Our target is an Immunity protein 35 domain-containing protein from Betaproteobacteria, or possibly just one domain of it.

Its sequence is: MTLDLSAAKRLALEYLAEQQAQPGGVPCAIVDSRVVEDNEGWYFAYQSVEFLTTGDINASLVGNWPVFVSRDGLRVGPRRPDKLR

The site has a helical part, made of F51, L52, T53, T54, I57, N58 and A59. Loops supply the rest: V31 through R34, along with G55, D56, S60 and V62.

The binder is an antibody Fv, numbered sequentially along each chain, and it starts as: VH: DVQLQESGPSLVKPSQTLSLTCSVTGDSVTRNSWSWIRKFPGNRLEYMGYVDKGGRAHYNPSLKSRISITRDTSKNQYYLDLNSVTTEDTATYYCANNSGVYWGQGTLVTVSA VL: DIVLTQSPATLSVTPGNSVSLSCRASQSVEKLLHWYQQKSHESPRLLIKAASNLVSGIPSRFSGSGSGTDFTLSINSVETEDFGMYFCQQLLESPFTFGGGTKLEIK

Predicted structure:
């Protein structure tokens, strides 16, 4: 089974929701203009909702890898895109 | 409530280091991110860099290894050092918080032989 | 670096008329675009945060709109105190670049 972008994004959002439910988690959103795709799947860059709505750099996440979603949806989690190496 | 004030020399010779101080009152220098911005003759603004809440500096790549931004928590100040200046570094220099709500009054620095 | 292009470079207007100022980004900045006013011999003054959020204390004749790459600052019924320079700044990616500015002047 091969996902489309919308389905992959839903999996990435589920992953982020699980992470933000942890102690110290903050609401996050995908930066749609920075989504990268390669042969293996999609890389969803994300940022805190507070930063994306206010521009307050103090709310900016630093060092967070994109959420990778494989084309079959079986691998979801942080991963550095090859193009950004 | 928050106030920023630039201080430093108004005249610097080419090849020297331009050093400026921003004094912050009404907020702790450790509770915010603080920027340096300059305005060239002709009304062009350039974002130079900032120091974040953890004390790490982030620089405009165009200024590369010439720029240093540091802070002193005991004095509630942060600093700009710009090495190897040329006449093209002549500008009005501003300190500001990163949100852009608070700005210093600006200080004109002229680089001239 | 994200390049912000402001147009027009100069806008002449009779007080009482309305104007719109454009800021276009070389790549999407989402909604993370601020608008500033700068009058002669003054520091920049933040007008609009994050494309459309009017800063407390700024007159309601100022408004902002847009997202992605195309942004507009609107001033309804320009007043004499509004003349000066206007700058946009993106805050999505460091360096947080500024546009080249629009000069608003009396016609």
């Amino acid at each position: 089974m091969t996902l489309d972008l919308s389905a992959a994004k839903r999996l990435a959002l589920e992953y982020l929701a699980e992470q933000q439910a942890q102690p110290g988690g903050v609401p996050c959103a995908i930066v749609d203009s920075r989504v990268v795709e390669d042969n293996e799947g999609w890389y969803f860059a994300y940022q805190s909702v507070e930063f994306l709505t206010t521009g307050d750099i103090n709310a900016s996440l630093v060092g967070n890898w994109p959420v990778f979603v494989s084309r079959d949806g079986l691998r979801v989690g942080p991963r550095r895109p090859d193009k950004l190496r | 409530d928050v106030q920023l004030q630039e201080s430093g020399p108004s005249l610097v010779k080419p090849s020297q280091t331009l050093s400026l101080t921003c004094s912050v009152t009404g907020d702790s220098v450790t509770r915010n991110s603080w920027s340096w911005i300059r305005k060239f003759p002709g009304n062009r603004l350039e974002y130079m860099g900032y120091v974040d809440k953890g004390g790490r500096a982030h620089y405009n790549p165009s200024l590369k290894s010439r720029i240093s931004i540091t802070r002193d928590t005991s004095k509630n100040q942060y600093y700009l050092d710009l090495n190897s200046v040329t006449t093209e570094d002549t500008a009005t220099y501003y300190c500001a918080n990163n949100s852009g709500v608070y700005w210093g009054q600006g200080t004109l620095v002229t680089v001239s032989a | 670096d994200i390049v912000l292009t402001q147009s027009p470079a100069t806008l002449s207007v009779t007080p009482g008329n309305s104007v719109s100022l454009s800021c276009r980004a070389s790549q999407s900045v989402e909604k993370l675009l601020h608008w500033y006013q700068q009058k002669s011999h003054e520091s920049p003054r933040l007008l609009i945060k994050a494309a459309s959020n009017l800063v407390s204390g700024i007159p309601s004749r100022f408004s902002g709109s847009g997202s992605g790459t195309d942004f507009t600052l609107s001033i309804n019924s320009v007043e004499t105190e509004d003349f000066g320079m206007y700058f946009c700044q993106q805050l999505l990616e460091s360096p947080f670049t500024f546009g080249g500015g629009t000069k608003l002047e009396i016609k």

Every structure and binding effect here is a computed prediction, presumably a reasonable guess, but never a measurement. Each mutant is built on the best design so far, the baseline, and compared with it.

We begin with heavy-chain R31N and K53I plus light-chain E30A, and predicted binding is greatly reduced. In the baseline, heavy-chain K53 rests against target N58, which heavy-chain R31 only grazes. Light-chain E30 lies against target V31 and hydrogen-bonds to target S33. Alanine cannot make those side-chain bonds, which may contribute, but the mutant cannot be placed reliably on the target.

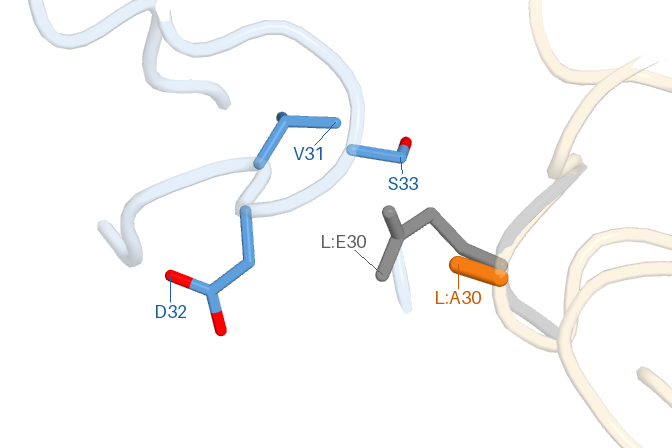
Light-chain E30A is overlaid on the earlier pose near target V31, D32 and S33, with the old side chain gray, the new one orange and the target blue. These views use one predicted model apiece and draw its polar contacts as dashes; the discussion ignores those that don't recur across predictions.

Next come heavy-chain R31L and S33N with light-chain F96Y. Predicted binding is again sharply reduced, with no trustworthy pose. Before the change, heavy-chain S33 hydrogen-bonds to target N58, and light-chain F96 sits against target I57. A longer polar side chain or an added hydroxyl could disturb these contacts, though we cannot separate the effects.

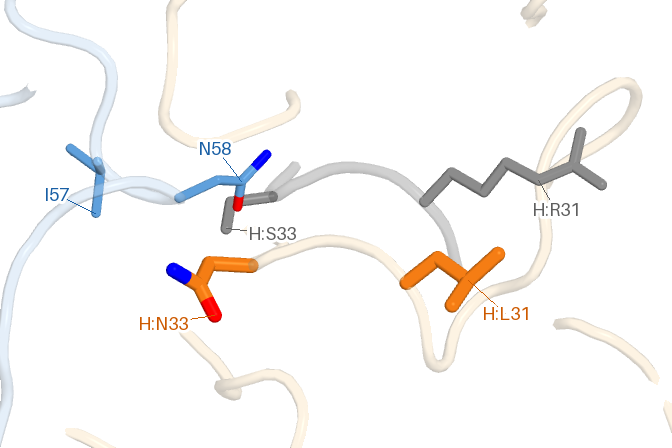
Heavy-chain S33N and R31L appear with target I57 and N58.

Heavy-chain N98S, on its own, improves predicted binding. This CDR-H3 residue touches target I57 both before and after, so the contacts don't explain the gain. Perhaps the smaller serine fits more easily beside the branched isoleucine. We carry it forward.

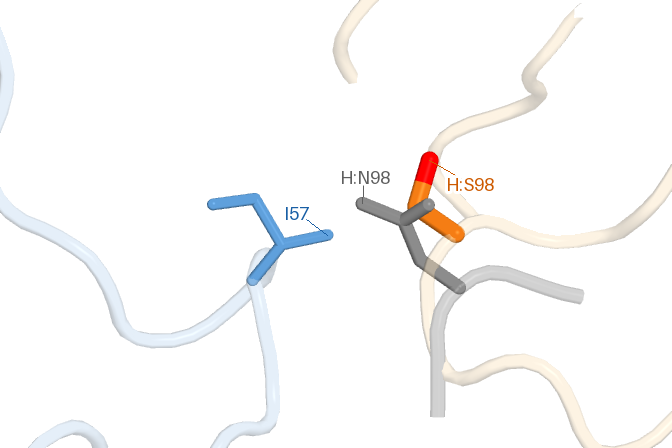
Heavy-chain N98S is shown beside target I57.

With heavy-chain Y50H and light-chain L32R and E93N, predicted binding is greatly reduced. No convincing complex forms. In the baseline, heavy-chain Y50 meets target I57, light-chain L32 meets target F51 and L52, and light-chain E93 forms a salt bridge with target R34. Putting a charge against hydrophobic residues and removing one from an ion pair could both be costly.

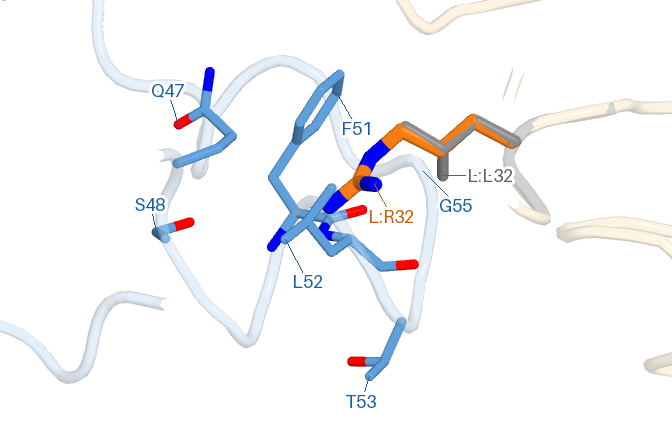
Light-chain L32R is overlaid on the earlier pose, near target residues including F51 and L52.

Now we combine heavy-chain S98R with light-chain E93D and F96Y, and predicted binding is strongly reduced. Heavy-chain S98 and light-chain F96 both adjoin target I57 and both grow, while the acid that reaches target R34 shortens. Crowding and a strained salt bridge are plausible, but there is no dependable pose to check.

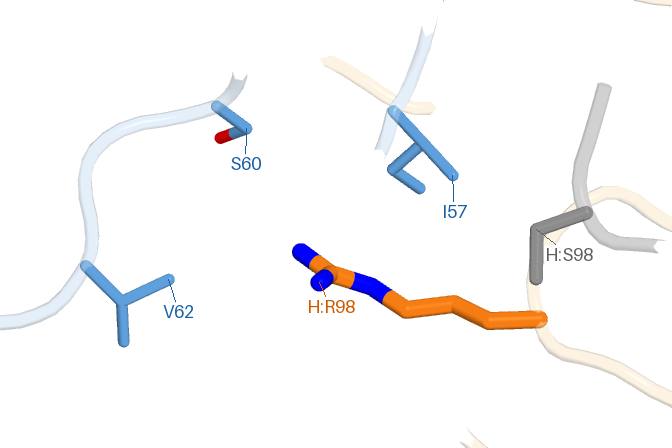
Heavy-chain S98R appears with target I57, S60 and V62.

Heavy-chain R31S and S98K, together with light-chain L92Y, greatly reduce predicted binding and leave the pose uncertain. Lysine brings length and charge to where serine meets target I57. Tyrosine adds bulk where leucine just brushes target R34, F51 and L52. Either might be responsible, and heavy-chain R31S, at the fringe of target N58, cannot be excluded.

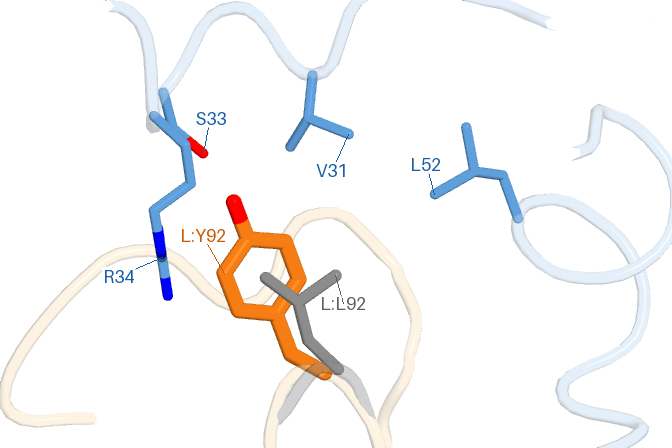
Light-chain L92Y is laid onto the earlier pose by target V31, S33, R34 and L52.

The next mutant carries heavy-chain S33R and H58Y with light-chain S52T, and predicted binding is improved. Heavy-chain R33, in CDR-H1, keeps its backbone hydrogen bond to target N58. It gives up serine's side-chain bond there, but reaches the backbone of target I57 and S60, and the S60 side chain too. Arginine is well suited to this, being long and rich in hydrogen-bond donors.

Heavy-chain Y58 settles against target V62, which histidine hardly reaches, while light-chain position 52 has no lasting contact either way. Elsewhere, light-chain L92 gains packing with target V31, and heavy-chain Y50 and S98 lose theirs with target I57. The credit belongs to the group, and all three mutations enter the baseline.

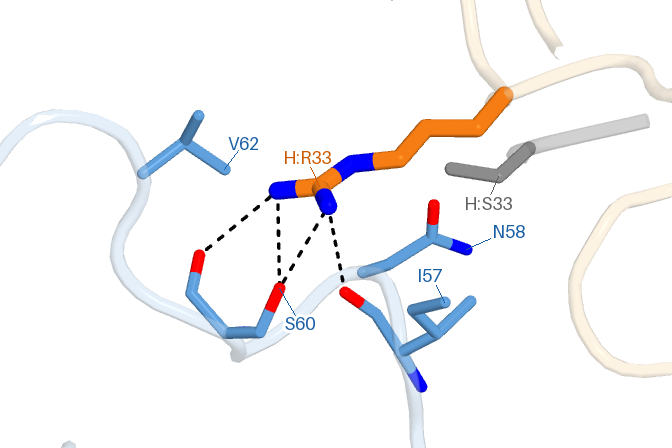
Heavy-chain S33R is shown with target I57, N58, S60 and V62.

With heavy-chain K53R, predicted binding is essentially unchanged. This CDR-H2 residue trades packing against target N58 for a hydrogen bond to its backbone, apparently an even exchange. The lysine stays.

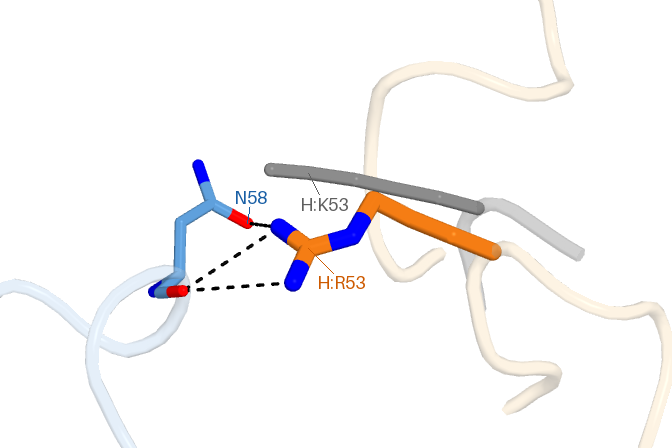
Heavy-chain K53R sits beside target N58.

Light-chain L91G greatly reduces predicted binding. The CDR-L3 leucine presses against target I57, whereas glycine manages only a faint touch on target F51. Light-chain K49 picks up target G55, and light-chain Q27 loses its packing with target R34. Since this is a lone mutation, we can infer that the leucine matters, probably as hydrophobic cover for target I57.

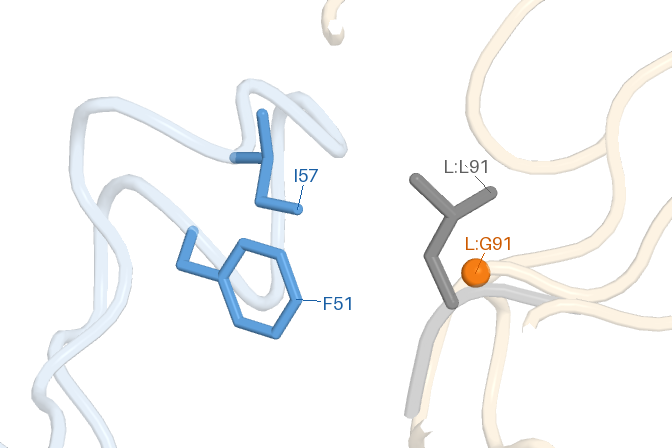
Light-chain L91G appears with target F51 and I57.

For heavy-chain Y58D and S98K plus light-chain L92K, predicted binding is severely reduced, and no reliable arrangement emerges. Each mutation puts a charge near a hydrophobic target residue: V62, I57 and V31, respectively. Shedding water from those charges would be expensive, and the light-chain lysine might also repel target R34.

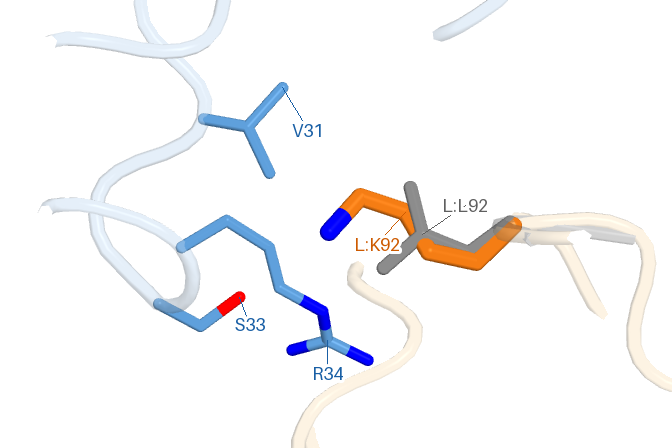
Light-chain L92K is overlaid on the earlier pose near target V31, S33 and R34.

Take heavy-chain Y50I with light-chain S28R and L32I. Predicted binding is reduced. Heavy-chain position 50 loses its slight touch on target V62, and light-chain Q27 no longer leans on target R34. Yet light-chain R28 adds contact with target S33, light-chain I32 adds target G55 while keeping F51 and L52, and heavy-chain S98 regains target I57. The contacts don't readily explain this result.

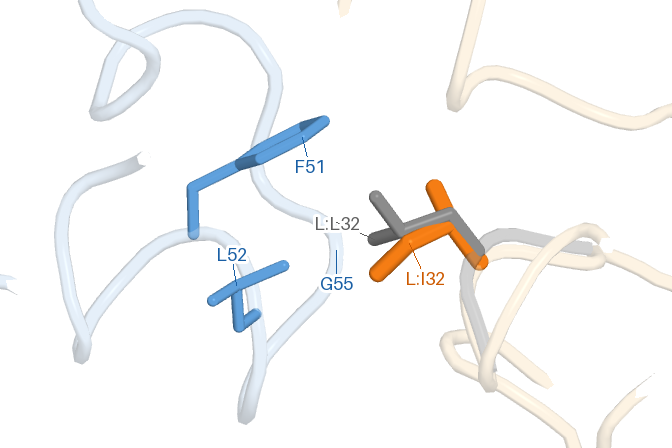
Light-chain L32I is shown with target F51, L52 and G55.

Light-chain S28K leaves predicted binding about unchanged. Its hydrogen bond to target R34 survives, presumably because it comes from the CDR-L1 backbone. The lysine adds packing with target S33, while light-chain Q27 loses packing with target R34. We keep the serine.

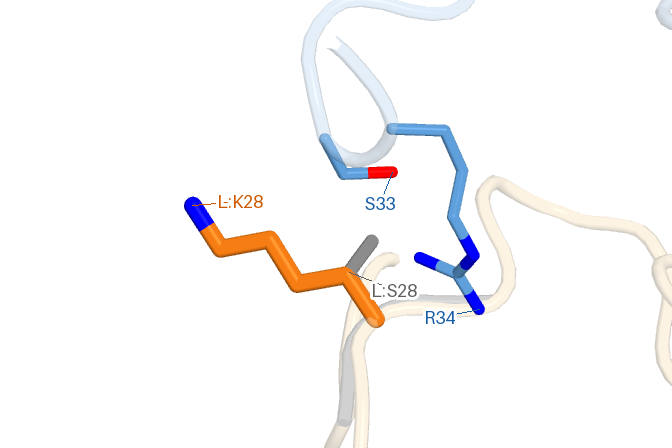
Light-chain S28K appears beside target S33 and R34.

Heavy-chain S98R, this time alone, greatly reduces predicted binding. The baseline serine only skims target I57, yet with arginine the antibody finds no credible pose. There may be little room here for a long, charged side chain, which would also fit the earlier mutants with arginine or lysine at this position.

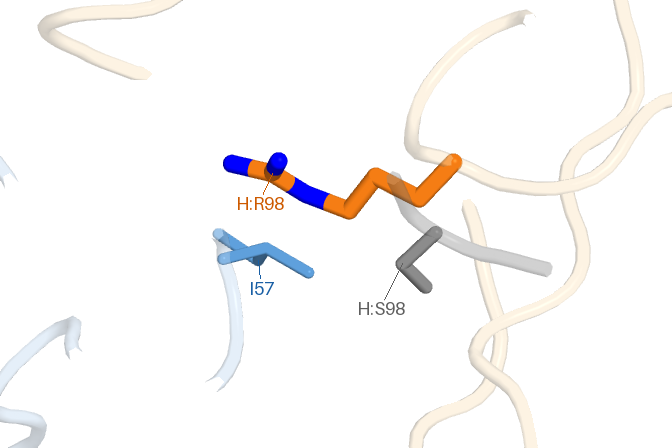
Heavy-chain S98R is shown with target I57.

Now consider heavy-chain T30S, N32K and G100S. Predicted binding is greatly improved. Heavy-chain positions 30 and 100 make no stable target contact before or after, and position 32 swaps a hydrogen bond to target N58 for packing against it.

Around them, heavy-chain Y47 and Y50 close onto target I57, and heavy-chain R33 gains packing with target N58 while losing its bond to the target S60 side chain. Packing also lapses between heavy-chain K53 and target N58, and between light-chain Q27 and target R34. A snugger fit around target I57 may explain the gain, but no single mutation can claim it. All three join the baseline.

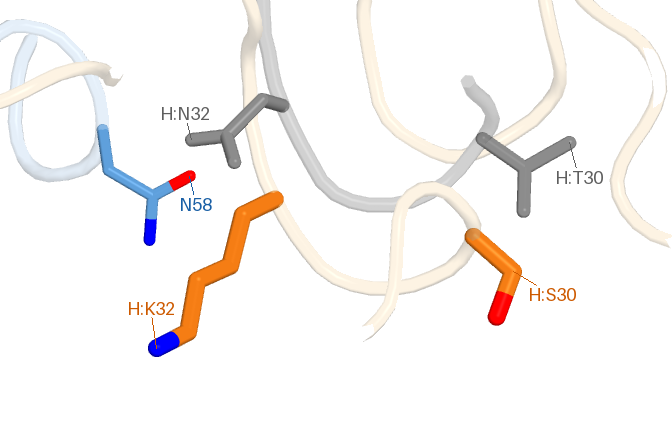
Heavy-chain N32K and T30S appear with target N58.

With heavy-chain K32Q and R33F plus light-chain S94F, predicted binding is reduced. The glutamine still lies against target N58, and light-chain position 94 still has no steady contact. Heavy-chain F33 keeps the packing with target I57 and N58 and its own backbone bond, but its ring cannot hydrogen-bond to the target backbone as arginine does. That loss may matter. Heavy-chain Y47 and light-chain L91 also come away from target I57, and light-chain H34 loses its bond to target G55.

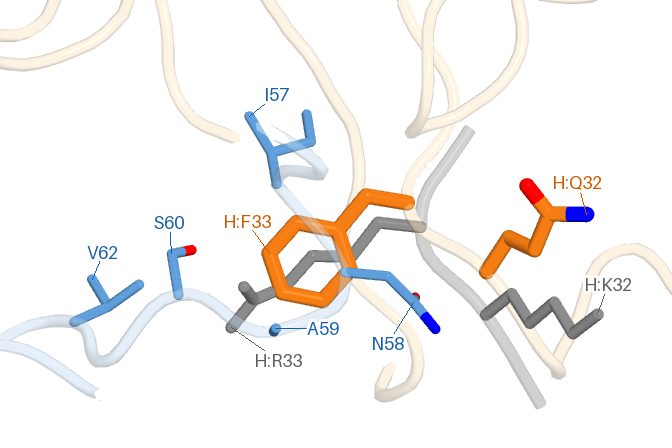
Heavy-chain R33F and K32Q are shown with target I57 through S60 and V62.

Heavy-chain S98N with light-chain A50P and L92Y sharply reduces predicted binding, leaving the complex unresolved. In this baseline, heavy-chain S98 hydrogen-bonds to target D56, pairs backbones with target I57, and nestles against target I57 and N58. Light-chain A50 and L92 touch target T54 and V31, respectively. Larger side chains may crowd these contacts, or proline may distort CDR-L2.

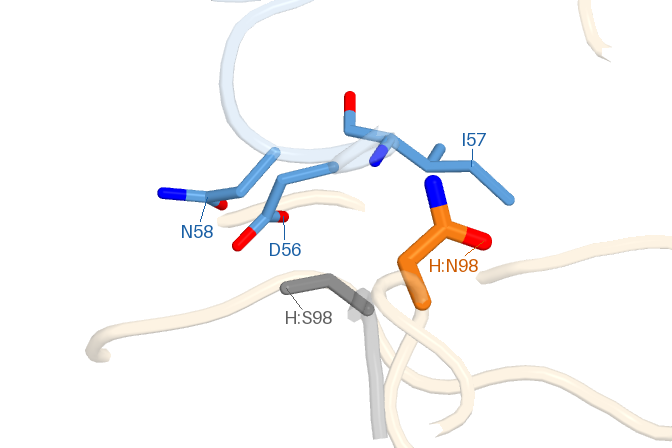
Heavy-chain S98N is laid onto the earlier pose by target D56, I57 and N58.

The best design overall therefore carries heavy-chain T30S, N32K, S33R, H58Y, N98S and G100S, with light-chain S52T. Its interface is modelled with confidence, and predicted binding is greatly improved over the start.

Its sequence is: VH: DVQLQESGPSLVKPSQTLSLTCSVTGDSVSRKRWSWIRKFPGNRLEYMGYVDKGGRAYYNPSLKSRISITRDTSKNQYYLDLNSVTTEDTATYYCANSSSVYWGQGTLVTVSA VL: DIVLTQSPATLSVTPGNSVSLSCRASQSVEKLLHWYQQKSHESPRLLIKAATNLVSGIPSRFSGSGSGTDFTLSINSVETEDFGMYFCQQLLESPFTFGGGTKLEIK

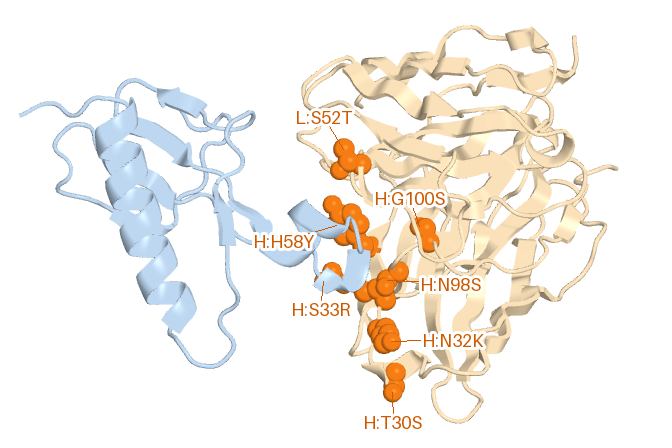
The whole final complex shows the target in pale blue and the binder in pale orange, with side chains that differ from the start as orange spheres.

So what does this target want? The predictions favor hydrophobic and aromatic side chains around target I57: light-chain L91, which has the most direct evidence, along with light-chain F96 and heavy-chain Y47 and Y50. Next to them, they favor a small polar serine at heavy-chain 98. Heavy-chain R33, bonding to the target backbone, and heavy-chain K32, lying against target N58, are favored as members of combined changes.

The favored design also keeps light-chain L32 against target F51 and L52, light-chain L92 against target V31, and the acidic light-chain E30 and E93 facing target S33 and R34, though none is tested alone. The predictions argue most clearly against stripping the side chain from light-chain 91 or putting a long, positive one at heavy-chain 98, and more tentatively against adding charges beside the target's hydrophobic residues.